Student: A leucine lies amid the largely helical site on our target, the ribosomal processing cysteine protease Prp from Bacillota. How does the starting minibinder meet it?

Target: MTSVQFISFAGRLIGFEAWDHTGYAPAGKDIVCAGVSTLVQTTVLGLEKLIGIKVTVNQEKKTGHFYCRIASNTEEEKQVQADFVLHLTYLGLQQIATEYKDYVRVSIKEVEKNEV

Starting binder: SLLEVFREIVENYPPENVLYAMYVFGVSLMKRGRGEEAERLVEEFLERFPEYREEAERVRREVRSR

Backbone model:
């Protein structure tokens, strides 16, 4: 089961972390994994290329770990745009989780400090 | 459903935001073999924003090529 946890600070999404594999099918045939991976990777492109935000990205394919966080010094207008992009990804992943509930789980974690 | 989520976005956001949503959801649907649902996103977009046909067709082609 892949878990995806979005990070919320002061009422806005600022990033997400994902870990584990879906386990829906063997590597190369796992359409659930492909759908999740596409949403996650497209999100980073949207933040970096469309909005022009600096993001921290870490990935470890062996564990299915993926981490993405917008820079804490991102200006207000761009934080609003990032929130939209991240919410789209949340909604897309939530629909996959609904359809494949044993393979994908999505949550939001509120944090008190924007220190990364 | 993803189509129901997309319809809410169509009703509440400017066409540029909706084009981005159409691309993101469309590529994910295509990767899951859900091409008919990806095409419905285009139809829903054009029903609301018929003046954006060229932009929608460009996004549709990009979705199908990914």

Tutor: That is target L88, surrounded by binder I9 from helix 1 and Y20, A21 and F25 from helix 2. All structures and binding changes here are computed predictions, not observations.

Student: What does K31A/R32Q do in the binder's helix 2?

Tutor: Predicted binding is greatly improved, and this becomes the working design. A31 keeps target A34 but gives up T38, while Q32 keeps target G35 and I96 without arginine's salt bridge to E99. Shorter, uncharged side chains may suit this patch of small residues, though neither substitution is tested alone.

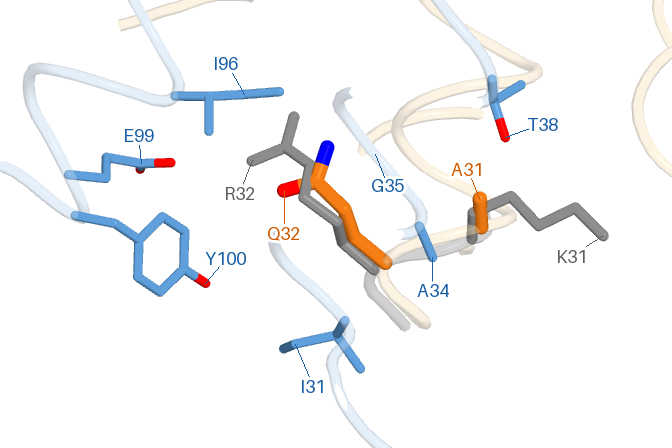
K31A/R32Q is shown near target A34, G35, T38, I96 and E99, with old side chains gray, new ones orange and target residues blue. Throughout, dashed lines are the polar contacts of just the one model drawn; a bond that most other predictions lack is treated as absent in the text.

Student: And N17L/F25I, in the same helix?

Tutor: The predicted effect is strongly negative. Binder N17 rests on target F84, and F25 on target L88 and G92, but the variant has no reliable placement. A branched isoleucine may replace the flat ring poorly.

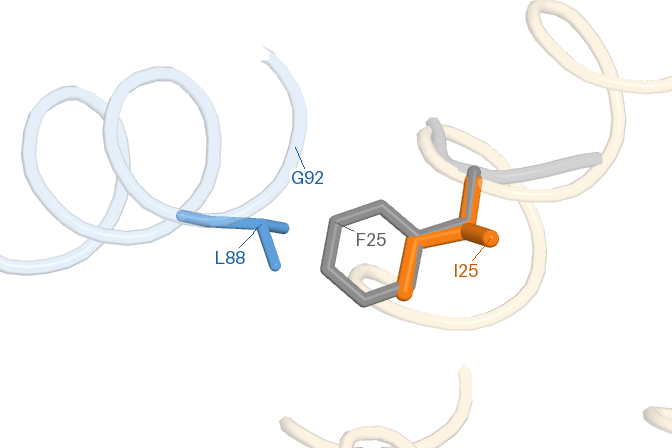
F25I is shown with target L88 and G92.

Student: What about Y20G/Q32E?

Tutor: Predicted binding is sharply reduced, and the binder's position becomes uncertain. Glycine removes a ring spanning target G46, L50, V85 and L88, and tends to loosen helices. Glutamate at 32 might also repel target E99.

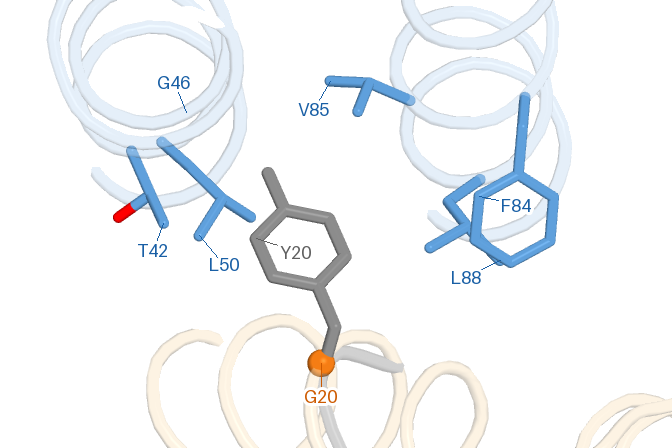
Y20G, laid onto the earlier design's pose, is shown with target G46, L50, V85 and L88.

Student: How does V24L/R66W fare?

Tutor: Predicted binding is improved, and both substitutions carry forward. In helix 2, V24 only grazes target L39 and T42, whereas leucine sits against both and reaches L88, plausibly filling a hydrophobic gap. At the binder's tail, tryptophan trades arginine's faint touch on target T42 for contact with T38, so credit may be shared. Binder I9 also regains contact with target L88.

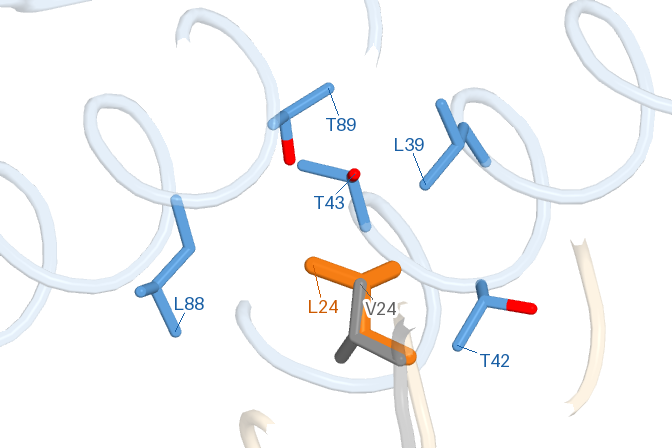
V24L is shown with target L39, T42 and L88.

Student: What happens with A31L/R34N?

Tutor: It has a large negative predicted effect, with no dependable bound arrangement. Asparagine cannot make the salt bridge from binder loop residue R34 to target E99, and leucine may crowd target A34 where alanine fits.

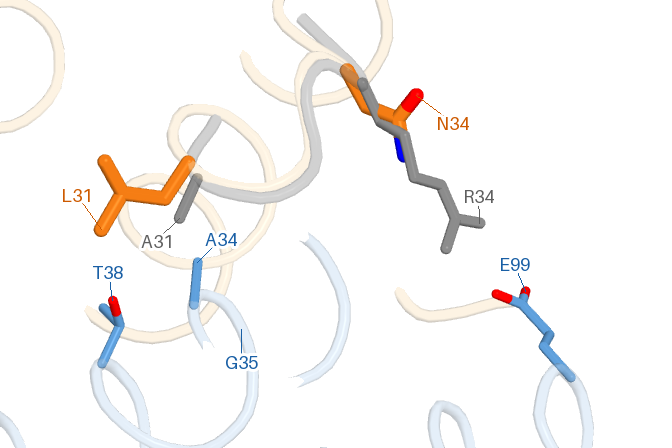
A31L/R34N is shown with target A34, G35, T38 and E99.

Student: And I9V/V27L, with a substitution in each of the first two helices?

Tutor: The predicted effect is positive, so the working design takes both. V9 mostly withdraws from target L88, while position 27 shifts from target T38 to T42. Leucine's reach and preference for helices may outweigh the loosened contact.

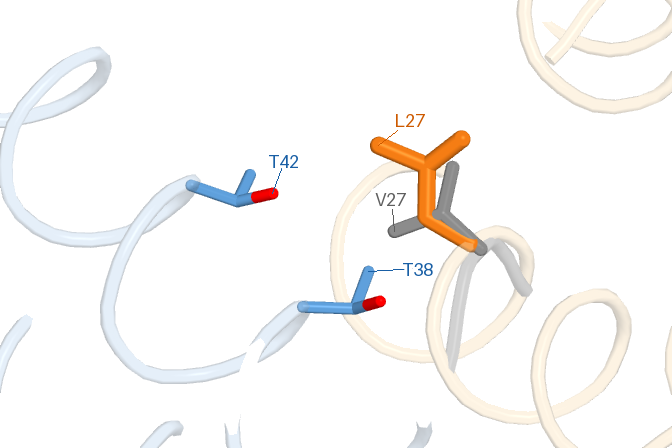
V27L is shown with target T38 and T42.

Student: What comes of Y20N/A31V?

Tutor: Predicted binding is greatly reduced, and no trustworthy complex emerges. Small, polar asparagine probably cannot cover target L50, V85 and L88 as tyrosine does, while valine adds bulk beside target A34.

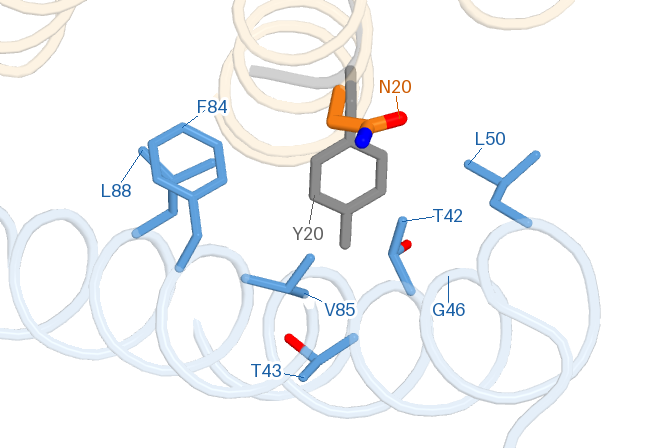
Y20N is shown with target G46, L50, V85 and L88.

Student: How about V9I/F25H?

Tutor: Predicted binding is reduced. I9 recovers target L88, and histidine replaces phenylalanine's packing there with a hydrogen bond to its backbone. Other contacts appear, including a hydrogen bond from binder Y20 to the target's T42 backbone, but binder S1 and V5 lose target Q95, and L27 loses target T42. The new polar bonds apparently do not repay the losses.

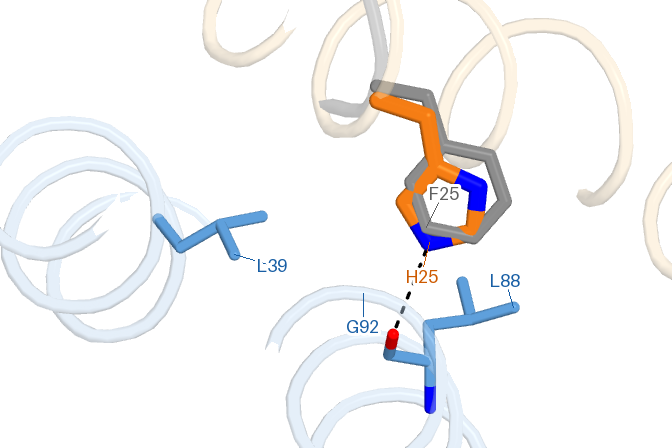
F25H is shown with target L39, L88 and G92.

Student: And Y13A/F25V?

Tutor: The predicted effect is heavily negative, leaving the binding mode unresolved. The rings of Y13, in the loop after helix 1, and F25 cover target F84 and L88 respectively. Smaller side chains likely leave that greasy surface exposed.

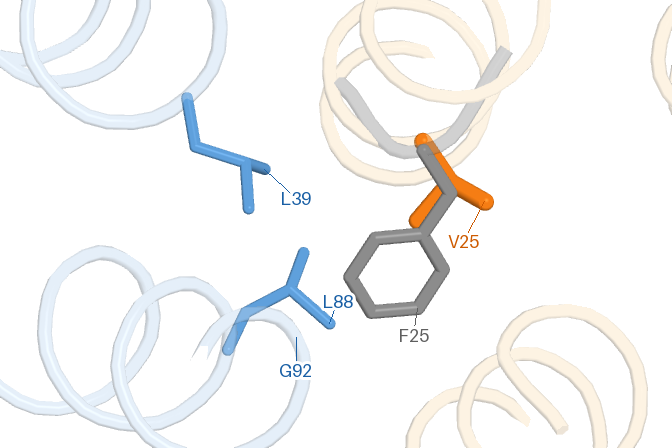
F25V is shown with target L39, L88 and G92.

Student: What does Y20A/A31K give?

Tutor: Much reduced predicted binding, without a credible placement. Alanine lacks the reach to span target G46 through to L88 on the neighboring helix, and lysine puts a long, charged chain back beside target A34. Either could contribute.

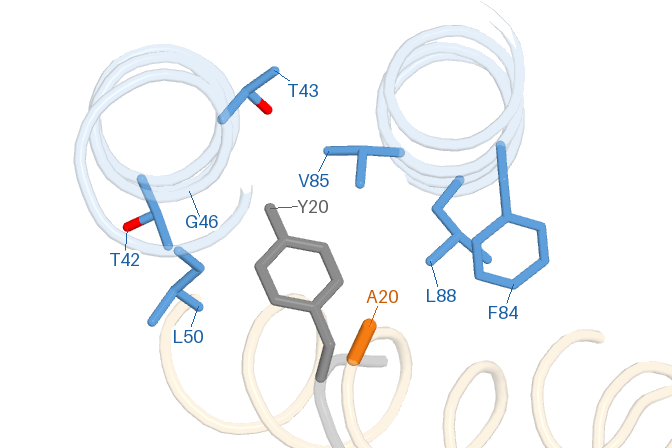
Y20A is shown with target G46, L50, V85 and L88.

Student: What about N17I/L24Y?

Tutor: Here the predicted effect is strongly negative, and the complex is poorly defined. Tyrosine may be too large for leucine's space among target L39, T42 and L88, though replacing N17 against target F84 could matter too.

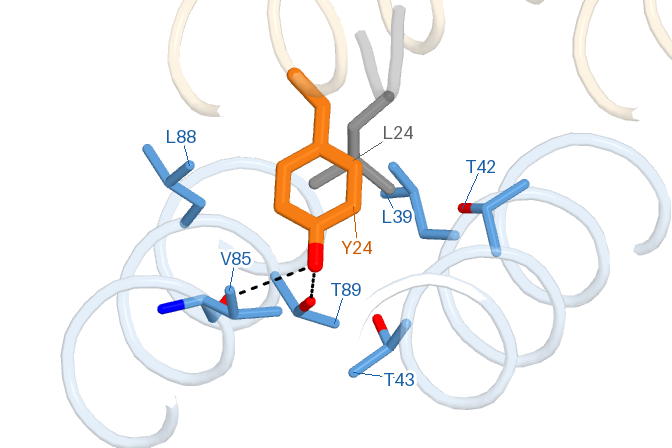
L24Y is shown with target L39, T42 and L88.

Student: How does the design with N17W/A31Y do?

Tutor: Its predicted binding is sharply reduced. W17 keeps target F84 and adds Q81, and Y31 still meets target A34, so the contacts do not explain the drop.

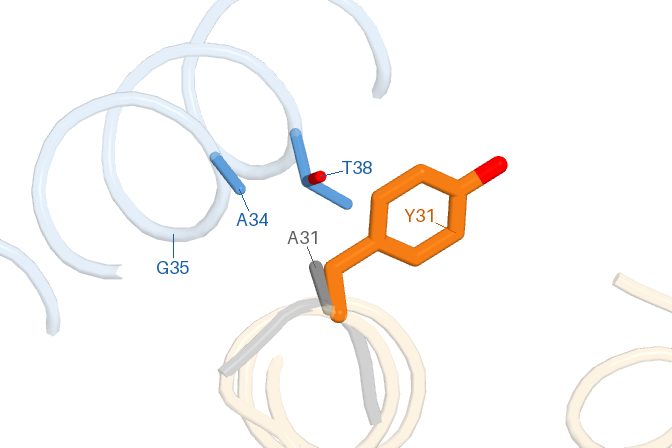
A31Y is shown with target A34, G35 and T38.

Student: And L2F/V5F, in helix 1?

Tutor: That has a large negative predicted effect. Position 2 extends from target Q95 to G92 and I96, while position 5 retains target L91 and Q95. The contacts offer no clear cause, and touching more of the target evidently need not help.

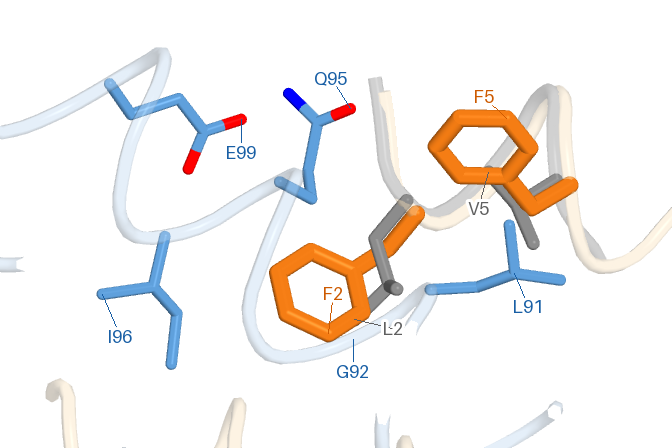
L2F/V5F is shown with target L91, G92, Q95 and I96.

Student: What follows from V5Q/Y20I?

Tutor: Predicted binding is greatly reduced. Q5 keeps target Q95 but loses L91, and I20 retains only L88 of tyrosine's target partners. Binder L24 also loses target L39. Thinner hydrophobic packing is a likely cause.

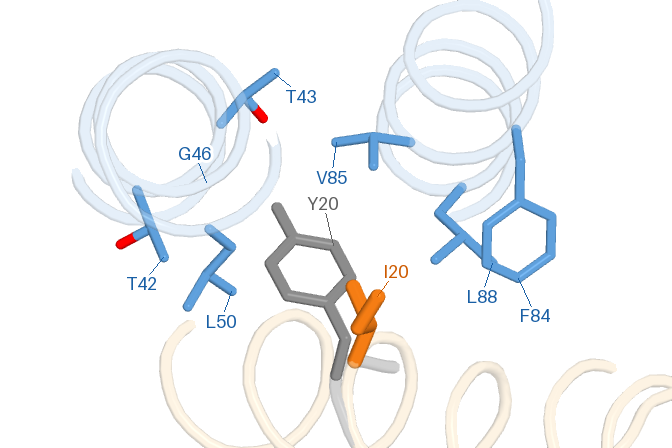
Y20I is shown with target G46, L50, V85 and L88.

Student: How about N17S/Y20F?

Tutor: The predicted effect is strongly negative. Yet S17 still meets target F84, and F20 keeps tyrosine's packing partners. The tyrosine hydroxyl or asparagine amide may matter, but these contacts cannot say which.

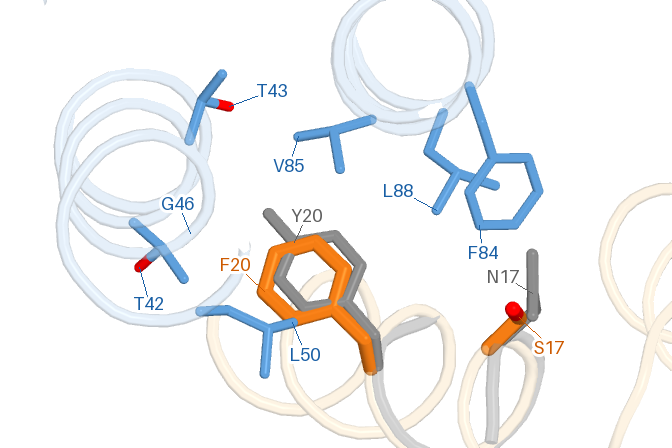
N17S/Y20F is shown with target T42, G46, L50, F84 and L88.

Student: And Y13F/Y20L?

Tutor: Predicted binding is much reduced. F13 stays on target F84, but L20 merely brushes target L50, F84, V85 and L88. Binder L2 gains target G92 while L24 loses target L39. Leucine seems too short to stand in for tyrosine.

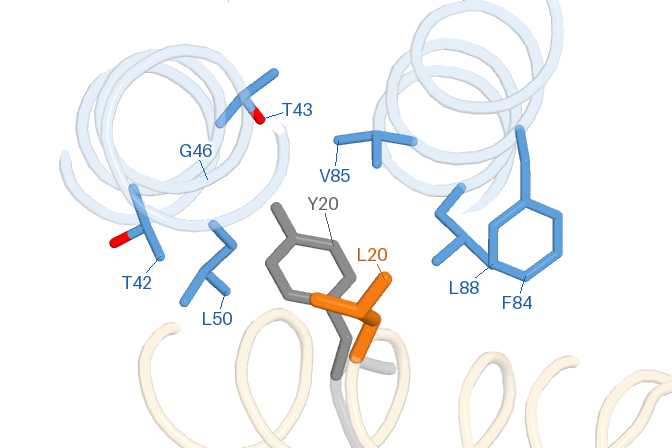
Y20L is shown with target L50, F84, V85 and L88.

Student: Which design comes out best overall?

Tutor: The working design carrying I9V/V24L/V27L/K31A/R32Q/R66W, whose predicted binding is greatly improved over the start, with a confidently modelled interface.

Its sequence is: SLLEVFREVVENYPPENVLYAMYLFGLSLMAQGRGEEAERLVEEFLERFPEYREEAERVRREVRSW

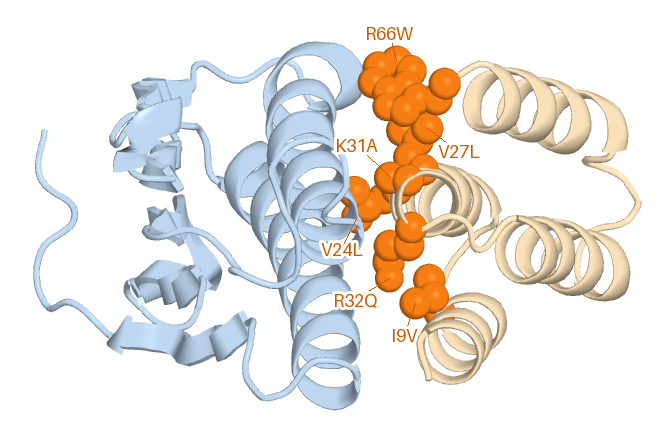
The whole final complex shows the target in pale blue and the binder in pale orange, with side chains that differ from the start as orange spheres.

Student: So what does this target want from a binder?

Tutor: The predictions favor a hydrophobic face on helix 2: tyrosine at 20 across target G46, L50, V85 and L88, phenylalanine at 25 on target L88, and leucines at 24 and 27 around target T42. Beside target A34 and G35, they favor small alanine at 31 and neutral glutamine at 32. At the edges, the best design keeps Y13 and N17 on target F84, modest aliphatic side chains at 2 and 5 on target Q95, and R34 paired with target E99. Binder W66 lies outside the final interface.

The predictions disfavor designs that replace Y20, F25 or N17, enlarge position 31, or put rings at 2, 5 or 24. Since the substitutions come in pairs, each preference is an inference, firmest where different designs agree, as they do on keeping tyrosine at 20.